An arginine- and lysine-rich surface poses an awkward chemical problem: its charged side chains are comfortable in water, and a binder has to compensate for any water it displaces. This site on a GIY-YIG domain-containing protein from Mytilus mixes such residues with nonpolar ones across helices and loops.

Target sequence: MKITDMSDCCFYCERNINKCKKKIKVWKELQSKKYSAARLRTDRTVPKSHGIYCIRTVDGEVLYIGYSNSNVRKRLLAHCMGYDKQAIGKYLKGKDLSGFLLSWVVERKAECLEEQFIEFAKQQQGVRPKFNMKRGRSCRTTEE

Starting minibinder, 64 residues: QSMEELIAEFLALRRSKRESGEMSPELAEDFAIVMEMFGLDEGENVVYDEQDKENLANVIEMMQ

Co-folded model of the target and the binder:
């Protein structure tokens, strides 16, 4: 099932069509980036900014969706180098990073997108991302 | 344990590895990445949170 169906998004967006369209746009942008994790140590393409990010295999499986309110680069470095104690970091420690792709979107309320994007990944690939073991953050709102 | 104490411990570890002859080029690059990640090599005024402390403590343990 593709994440272009507005009705699937509207369950989570509480029937706010404009917020649903915005979330889908950000999700599509997130999925369109294919930055090799092997480059993370060698250049500064991944920014020191707030946003939402995604770690995938080169085959397209979403492994982990996360966010940072301040520094996506720091979070991705900690995961990819195995410097944190999260399951994704333990998994990536010592791996050949050329097998993985990173993507990110600079987005102010990225924290509020986490659970929605975990759900989008589940709908897209049939299962939750392997390392998103807890319910993600969300921000319920009825504002237009 | 304060972030300042963890930073001091990390820098002491780097010095120890260098002095003992255990500083391979690969290990030196890893130390440099950690320096960049935590803003330690540029004199930056970085605000650290509890996750930063946990991560640096984990790095120190891993790099022994």
């Amino acid at each position: 099932m593709k994440i272009t169906d507005m009705s699937d998004c509207c369950f989570y967006c509480e029937r706010n069509i404009n917020k649903c369209k915005k979330k889908i746009k950000v999700w599509k942008e997130l999925q369109s980036k294919k930055y090799s994790a092997a480059r993370l140590r060698t250049d500064r393409t991944v920014p020191k900014s707030h946003g939402i990010y995604c770690i995938r295999t080169v085959d397209g499986e979403v492994l982990y969706i996360g966010y940072s309110n301040s520094n996506v680069r720091k979070r991705l470095l900690a995961h990819c180098m195995g410097y944190d104690k999260q399951a994704i970091g333990k998994y990536l420690k010592g791996k050949d990073l050329s097998g993985f792709l990173l993507s990110w979107v600079v987005e102010r309320k990225a924290e509020c997108l986490e659970e929605q994007f975990i759900e989008f990944a589940k709908q897209q690939q049939g299962v939750r991302p392997k390392f998103n073991m807890k319910r993600g953050r969300s921000c319920r709102t009825t504002e237009e | 344990q304060s972030m300042e104490e963890l930073i001091a411990e990390f820098l002491a570890l780097r010095r120890s590895k260098r002095e003992s002859g255990e500083m391979s080029p690969e290990l030196a690059e890893d130390f440099a990445i950690v320096m960049e990640m935590f803003g330690l090599d540029e004199g930056e005024n970085v605000v650290y949170d509890e996750q930063d402390k946990e991560n640096l403590a984990n790095v120190i343990e891993m790099m022994q």

All structures and binding outcomes here are computed predictions, and none comes from an assay. Each candidate makes one or more mutations in the best design so far, initially the starting binder.

## Candidate 1

Q: Is p.Met37Gln, in helix 2, worth synthesizing for tighter binding?

A: No, it is predicted to bind worse. Glutamine replaces a nonpolar thioether with a polar amide, which may be harder to bury. Neither this candidate nor the start has a reliable placement on the target, so contacts cannot confirm that idea.

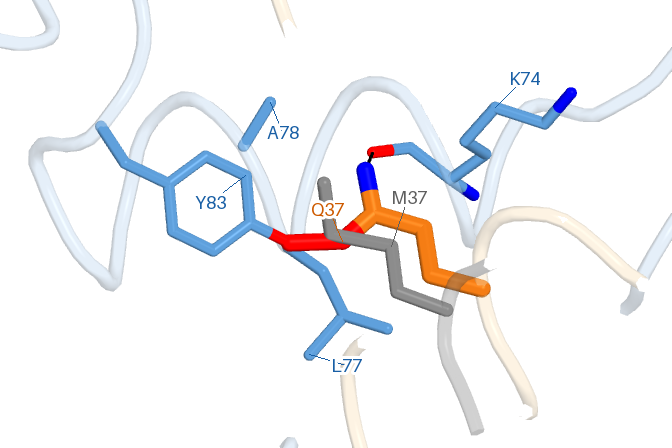
The p.Met37Gln site with target Lys74, Leu77, Ala78 and Tyr83; close-ups show the old side chain in gray, the new in orange and target residues in blue. Only one of the repeated predictions is pictured each time, with dashes for its possible hydrogen bonds; the text counts only contacts that most of the models share.

## Candidate 2

Q: If we introduce p.Met37Trp with p.Asn55His and p.Asn58Ile in helix 3, does binding go down?

A: Yes, predicted binding drops. Two rings add bulk, and isoleucine removes a hydrogen-bonding amide. The binding geometry remains uncertain, and no single mutation can be blamed.

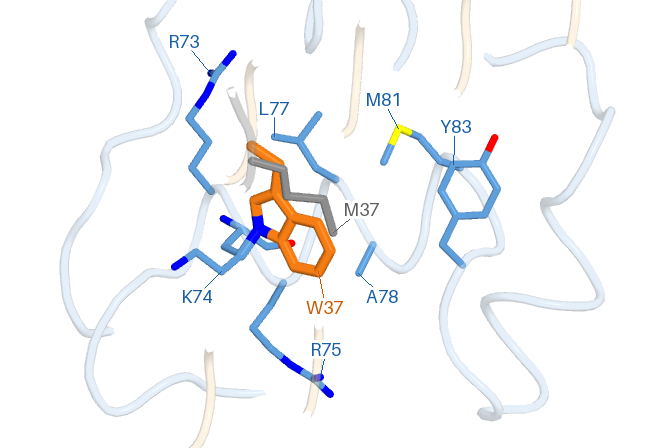
The p.Met37Trp site with target residues including Lys74, Leu77, Met81 and Tyr83.

## Candidate 3

Q: With p.Glu54Ala in helix 3, does the binder hold on as well as before?

A: Yes, about as well in the prediction. Alanine suits a helix but finds no consistent partner on the target here. The mutation is not carried forward.

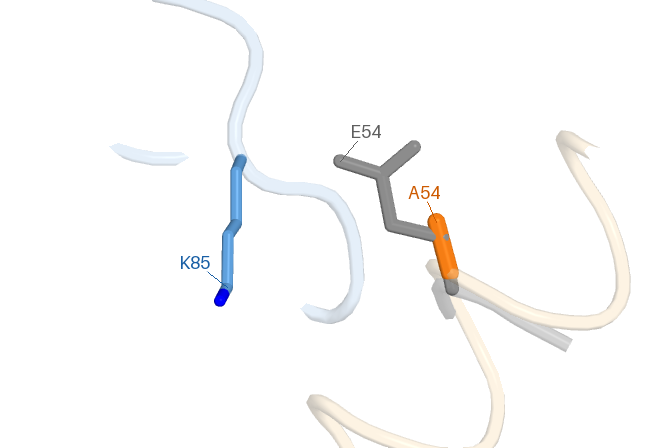
The p.Glu54Ala site with target Lys85.

## Candidate 4

Q: Does p.Met37Asp cost us anything?

A: Yes, computed binding weakens, with no dependable geometry to explain it. Aspartate is short and charged, and its result alongside glutamine's suggests that binder position 37 prefers a nonpolar chain.

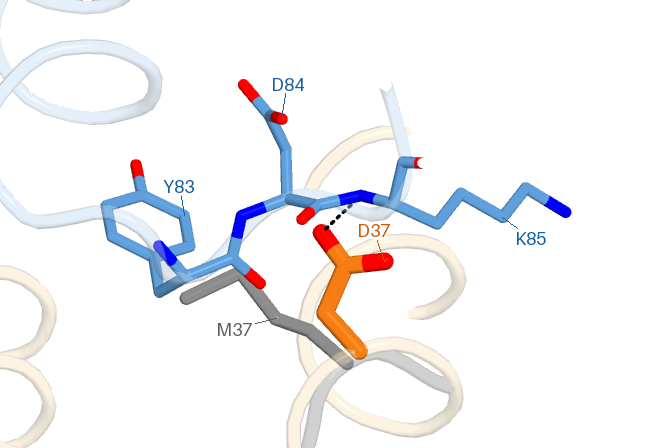
The p.Met37Asp site with target Tyr83, Asp84 and Lys85, with the old binder superimposed on the new pose.

## Candidate 5

Q: Would you expect p.Asp30Phe, in helix 2, to loosen the binder's hold?

A: Yes, the modelled hold loosens. A small acid becomes a large ring with no polar group, but the complex is too uncertain to show why that matters. The start remains the best design so far.

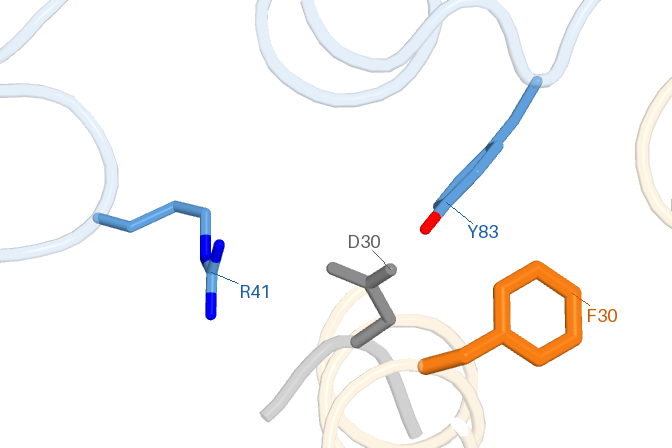
The p.Asp30Phe site with target Arg41 and Tyr83.

## Candidate 6

Q: Does p.Glu44Gln, in a binder loop, help or hurt?

A: It helps predicted binding and is kept. Glutamine preserves glutamate's size while removing its charge. The binder now settles into a credible position, yet its Gln44 makes no lasting contact with the target, so direct interactions do not explain the gain.

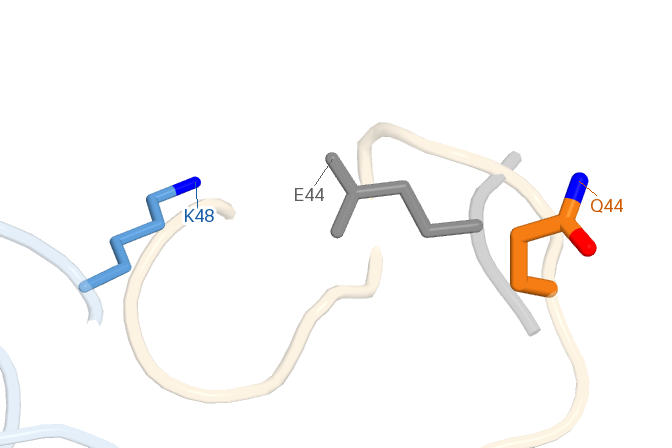
The p.Glu44Gln site with target Lys48.

## Candidate 7

Q: If tighter binding is the goal, is p.Asn58Ser worth making?

A: No, it is expected to bind worse. In the best design so far, binder Asn58 hydrogen-bonds to the backbone of target Tyr83 and rests against target Lys85. Serine may be too short to do both, and the binder's placement becomes uncertain again. Asparagine stays.

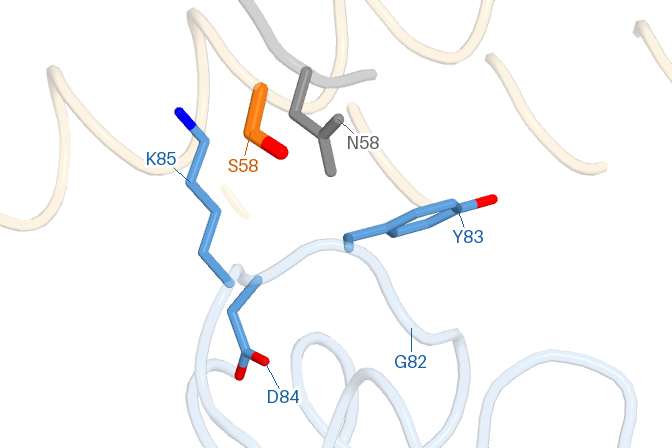
The p.Asn58Ser site with target Gly82, Tyr83, Asp84 and Lys85.

## Candidate 8

Q: If we put p.Met63Phe near the end of helix 3, does binding go down?

A: No, predicted binding goes up, and the mutation is kept. Binder Met63 has no regular partner on the target, whereas Phe63 lies against target Tyr83. A rigid ring plausibly offers the tyrosine a better packing surface. The gain comes even though binder Ile33 and Glu36 lose their packing against target Leu77 and Lys48, respectively.

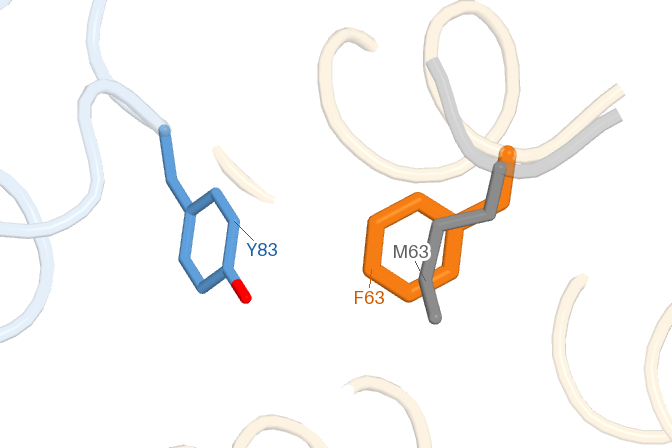
The p.Met63Phe site with target Tyr83.

## Candidate 9

Q: Does a candidate with p.Glu36Trp, p.Met37Tyr and p.Asn55Ile still hold on as well?

A: No, its predicted hold is far weaker. Beforehand, binder Glu36 in helix 2 forms salt bridges with target Arg44 and Arg73. Binder Met37 nestles among target Leu77, Ala78 and Tyr83, and binder Asn55 touches target Asp84. Afterward, no reliable arrangement emerges. Crowding by the new rings is plausible, but the mutations' effects cannot be separated.

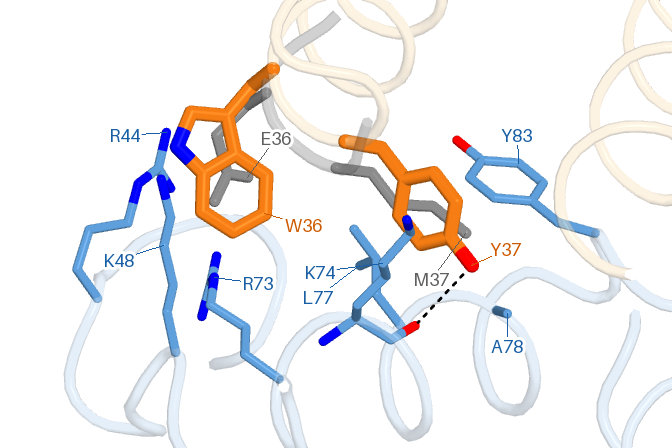
The p.Glu36Trp and p.Met37Tyr sites with target residues including Arg44, Arg73, Leu77 and Tyr83.

## Candidate 10

Q: Does p.Glu36Phe alone cost us any binding?

A: Yes, the computed loss is large, and the binder no longer docks convincingly. Phenylalanine cannot replace the salt bridges to target Arg44 and Arg73. A nonpolar ring probably suits this highly charged patch poorly, and glutamate stays.

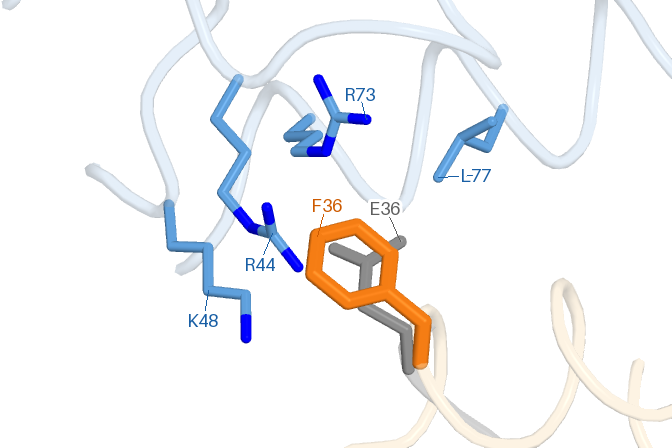
The p.Glu36Phe site with target Arg44, Lys48, Arg73 and Leu77.

## Candidate 11

Q: Would you expect p.Glu36Asp, the loop mutation p.Glu42Gln and p.Phe63Val together to loosen the hold?

A: Yes, the modelled hold loosens greatly. Binder Asp36 still pairs with target Arg44 and Arg73 and adds a salt bridge to target Lys48. However, binder position 42 goes from a salt bridge with that lysine to a glancing touch, and binder Val63 loses the contact with target Tyr83. Those losses may outweigh the new bridge, although the shorter acid could also contribute.

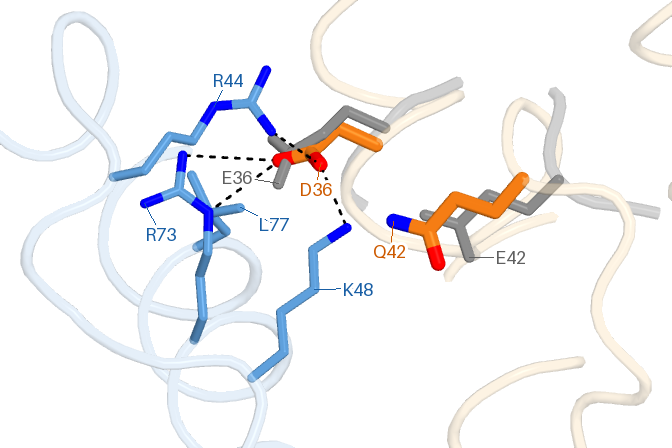
The p.Glu36Asp and p.Glu42Gln sites with target Arg44, Lys48, Arg73 and Leu77.

## Candidate 12

Q: Does combining p.Ile33Glu in helix 2 with p.Asn58Glu and p.Phe63Leu help or hurt?

A: It hurts predicted binding badly. The mutations replace binder Ile33, which leans on target Arg41, along with binder Asn58 and Phe63, which both engage target Tyr83. No trustworthy complex results, so the cause is unresolved. Adding acids against a basic surface evidently does not guarantee a gain.

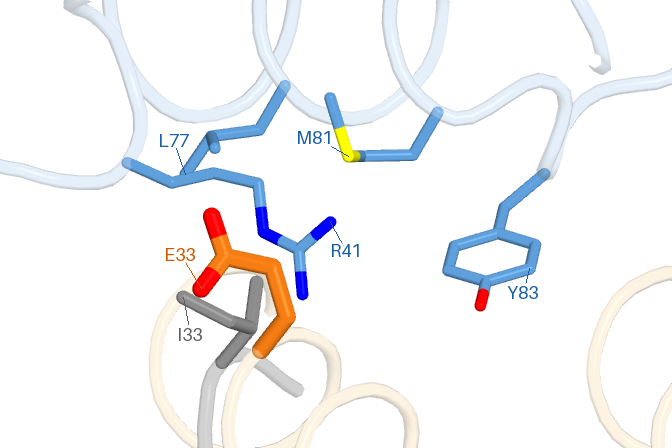
The p.Ile33Glu site with target Arg41, Leu77, Met81 and Tyr83.

## Candidate 13

Q: Is p.Asp30His worth synthesizing for a tighter hold?

A: Yes, likely so: predicted binding improves, and the mutation is kept. Binder position 30 trades a salt bridge with target Arg41 for a hydrogen bond to target Tyr83. Histidine's ring nitrogens may supply what phenylalanine lacks here, though that mutation is tested in a different background.

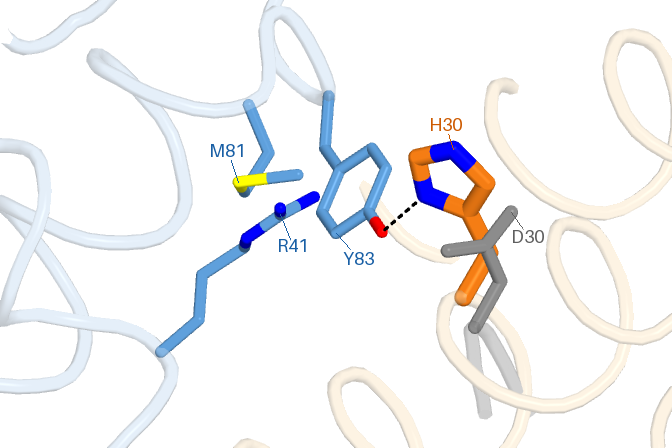
The p.Asp30His site with target Arg41, Met81 and Tyr83.

## Candidate 14

Q: If we introduce p.Glu36Arg, does binding go down?

A: No, it holds roughly steady in the prediction. The salt bridges to target Arg44 and Arg73 disappear, binder Arg36 only grazes target Arg41, and binder Ile33 loses its packing against target Met81. These contacts do not explain the tolerance. Given the phenylalanine result, a flexible, water-loving side chain may matter more here than negative charge. The best design so far keeps glutamate.

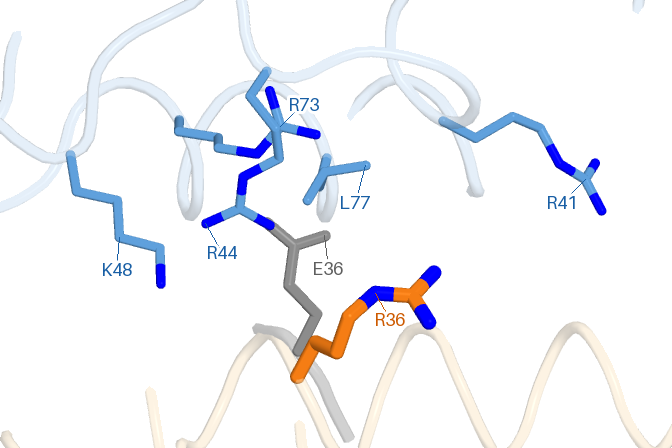
The p.Glu36Arg site with target Arg41, Arg44, Lys48, Arg73 and Leu77.

## Candidate 15

Q: With the loop mutations p.Gln44Glu and p.Val47Glu, plus p.Asn55Val, does the binder hold on as well as before?

A: Yes, and it is predicted to hold even better, so all three are kept. Where binder Asn55 touches only target Asp84, Val55 also meets target Ala78 and Tyr83, whose nonpolar surfaces plausibly suit it. The restored binder Glu44 forms a salt bridge with target Lys48, and binder Glu47 just brushes target Lys74; neither predecessor has a stable contact.

Elsewhere, binder His30, Ile33 and Phe38 gain packing against target Tyr83, Leu77 and Lys74, respectively. No mutation earns the credit alone. Because glutamine is favored at binder position 44 earlier, glutamate's value may depend on its context.

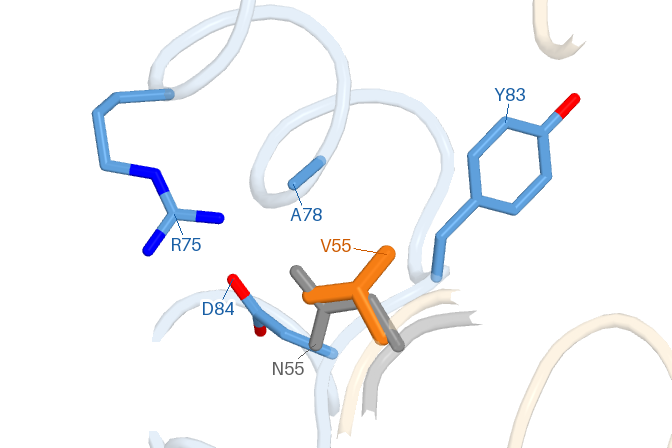
The p.Asn55Val site with target Arg75, Ala78, Tyr83 and Asp84.

## Candidate 16

Q: Does p.His30Ser, with p.Asp52Lys and p.Met62Ala in helix 3, cost us anything?

A: Yes, a great deal of predicted binding is lost. Binder His30 and Met62 both contact target Tyr83, and their replacements are much smaller. Binder Asp52 forms a salt bridge with target Lys74, which a lysine could instead repel. Any of these changes might contribute, and the candidate cannot be placed reliably enough to say more.

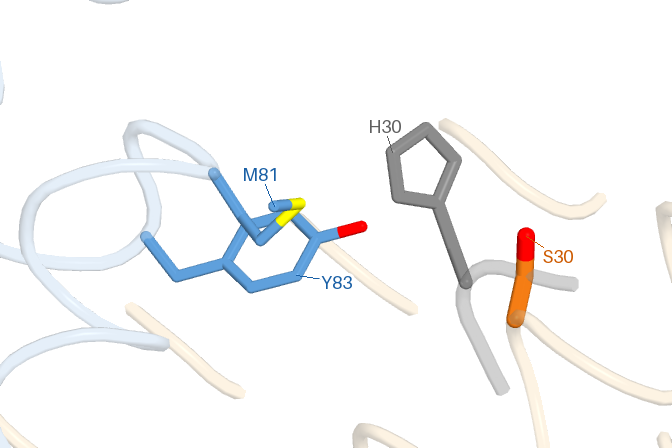
The p.His30Ser site with target Met81 and Tyr83.

## What the predictions favor

Candidate 15 is the best overall, with a confidently modelled interface and far better predicted binding than the start. It carries p.Asp30His, p.Val47Glu, p.Asn55Val and p.Met63Phe, while binder position 44 is back to glutamate.

Final sequence: QSMEELIAEFLALRRSKRESGEMSPELAEHFAIVMEMFGLDEGENVEYDEQDKEVLANVIEMFQ

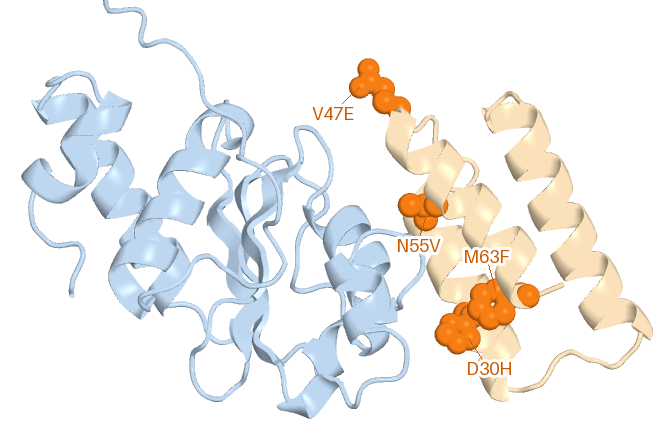
The whole final complex, with the target in pale blue, the binder in pale orange and side chains that differ from the start as orange spheres.

The predictions favor surrounding target Tyr83 from two helices. Binder Val34, Met37, Val55, Val59, Met62 and the aromatic Phe63 supply nonpolar packing. Binder His30 adds a ring that hydrogen-bonds to the tyrosine, and Asn58 an amide that reaches its backbone. Binder Ile33, Met37 and Phe38 extend the packing across target Lys74, Leu77, Ala78 and Met81.

Around this core, the favored design uses polar side chains. Binder Glu29 pairs with target Arg41, binder Glu36 with target Arg44 and Arg73, binder Glu44 with target Lys48, and binder Asp52 with target Lys74. Binder Gln51 hydrogen-bonds to target Arg75. Not every salt bridge appears essential, since arginine is tolerated at binder position 36.

On the binder, the predictions argue against phenylalanine at 30 or 36, glutamine or aspartate at 37, and serine at 58. They also disfavor combinations that shrink the side chains around target Tyr83, though those candidates change other contacts too.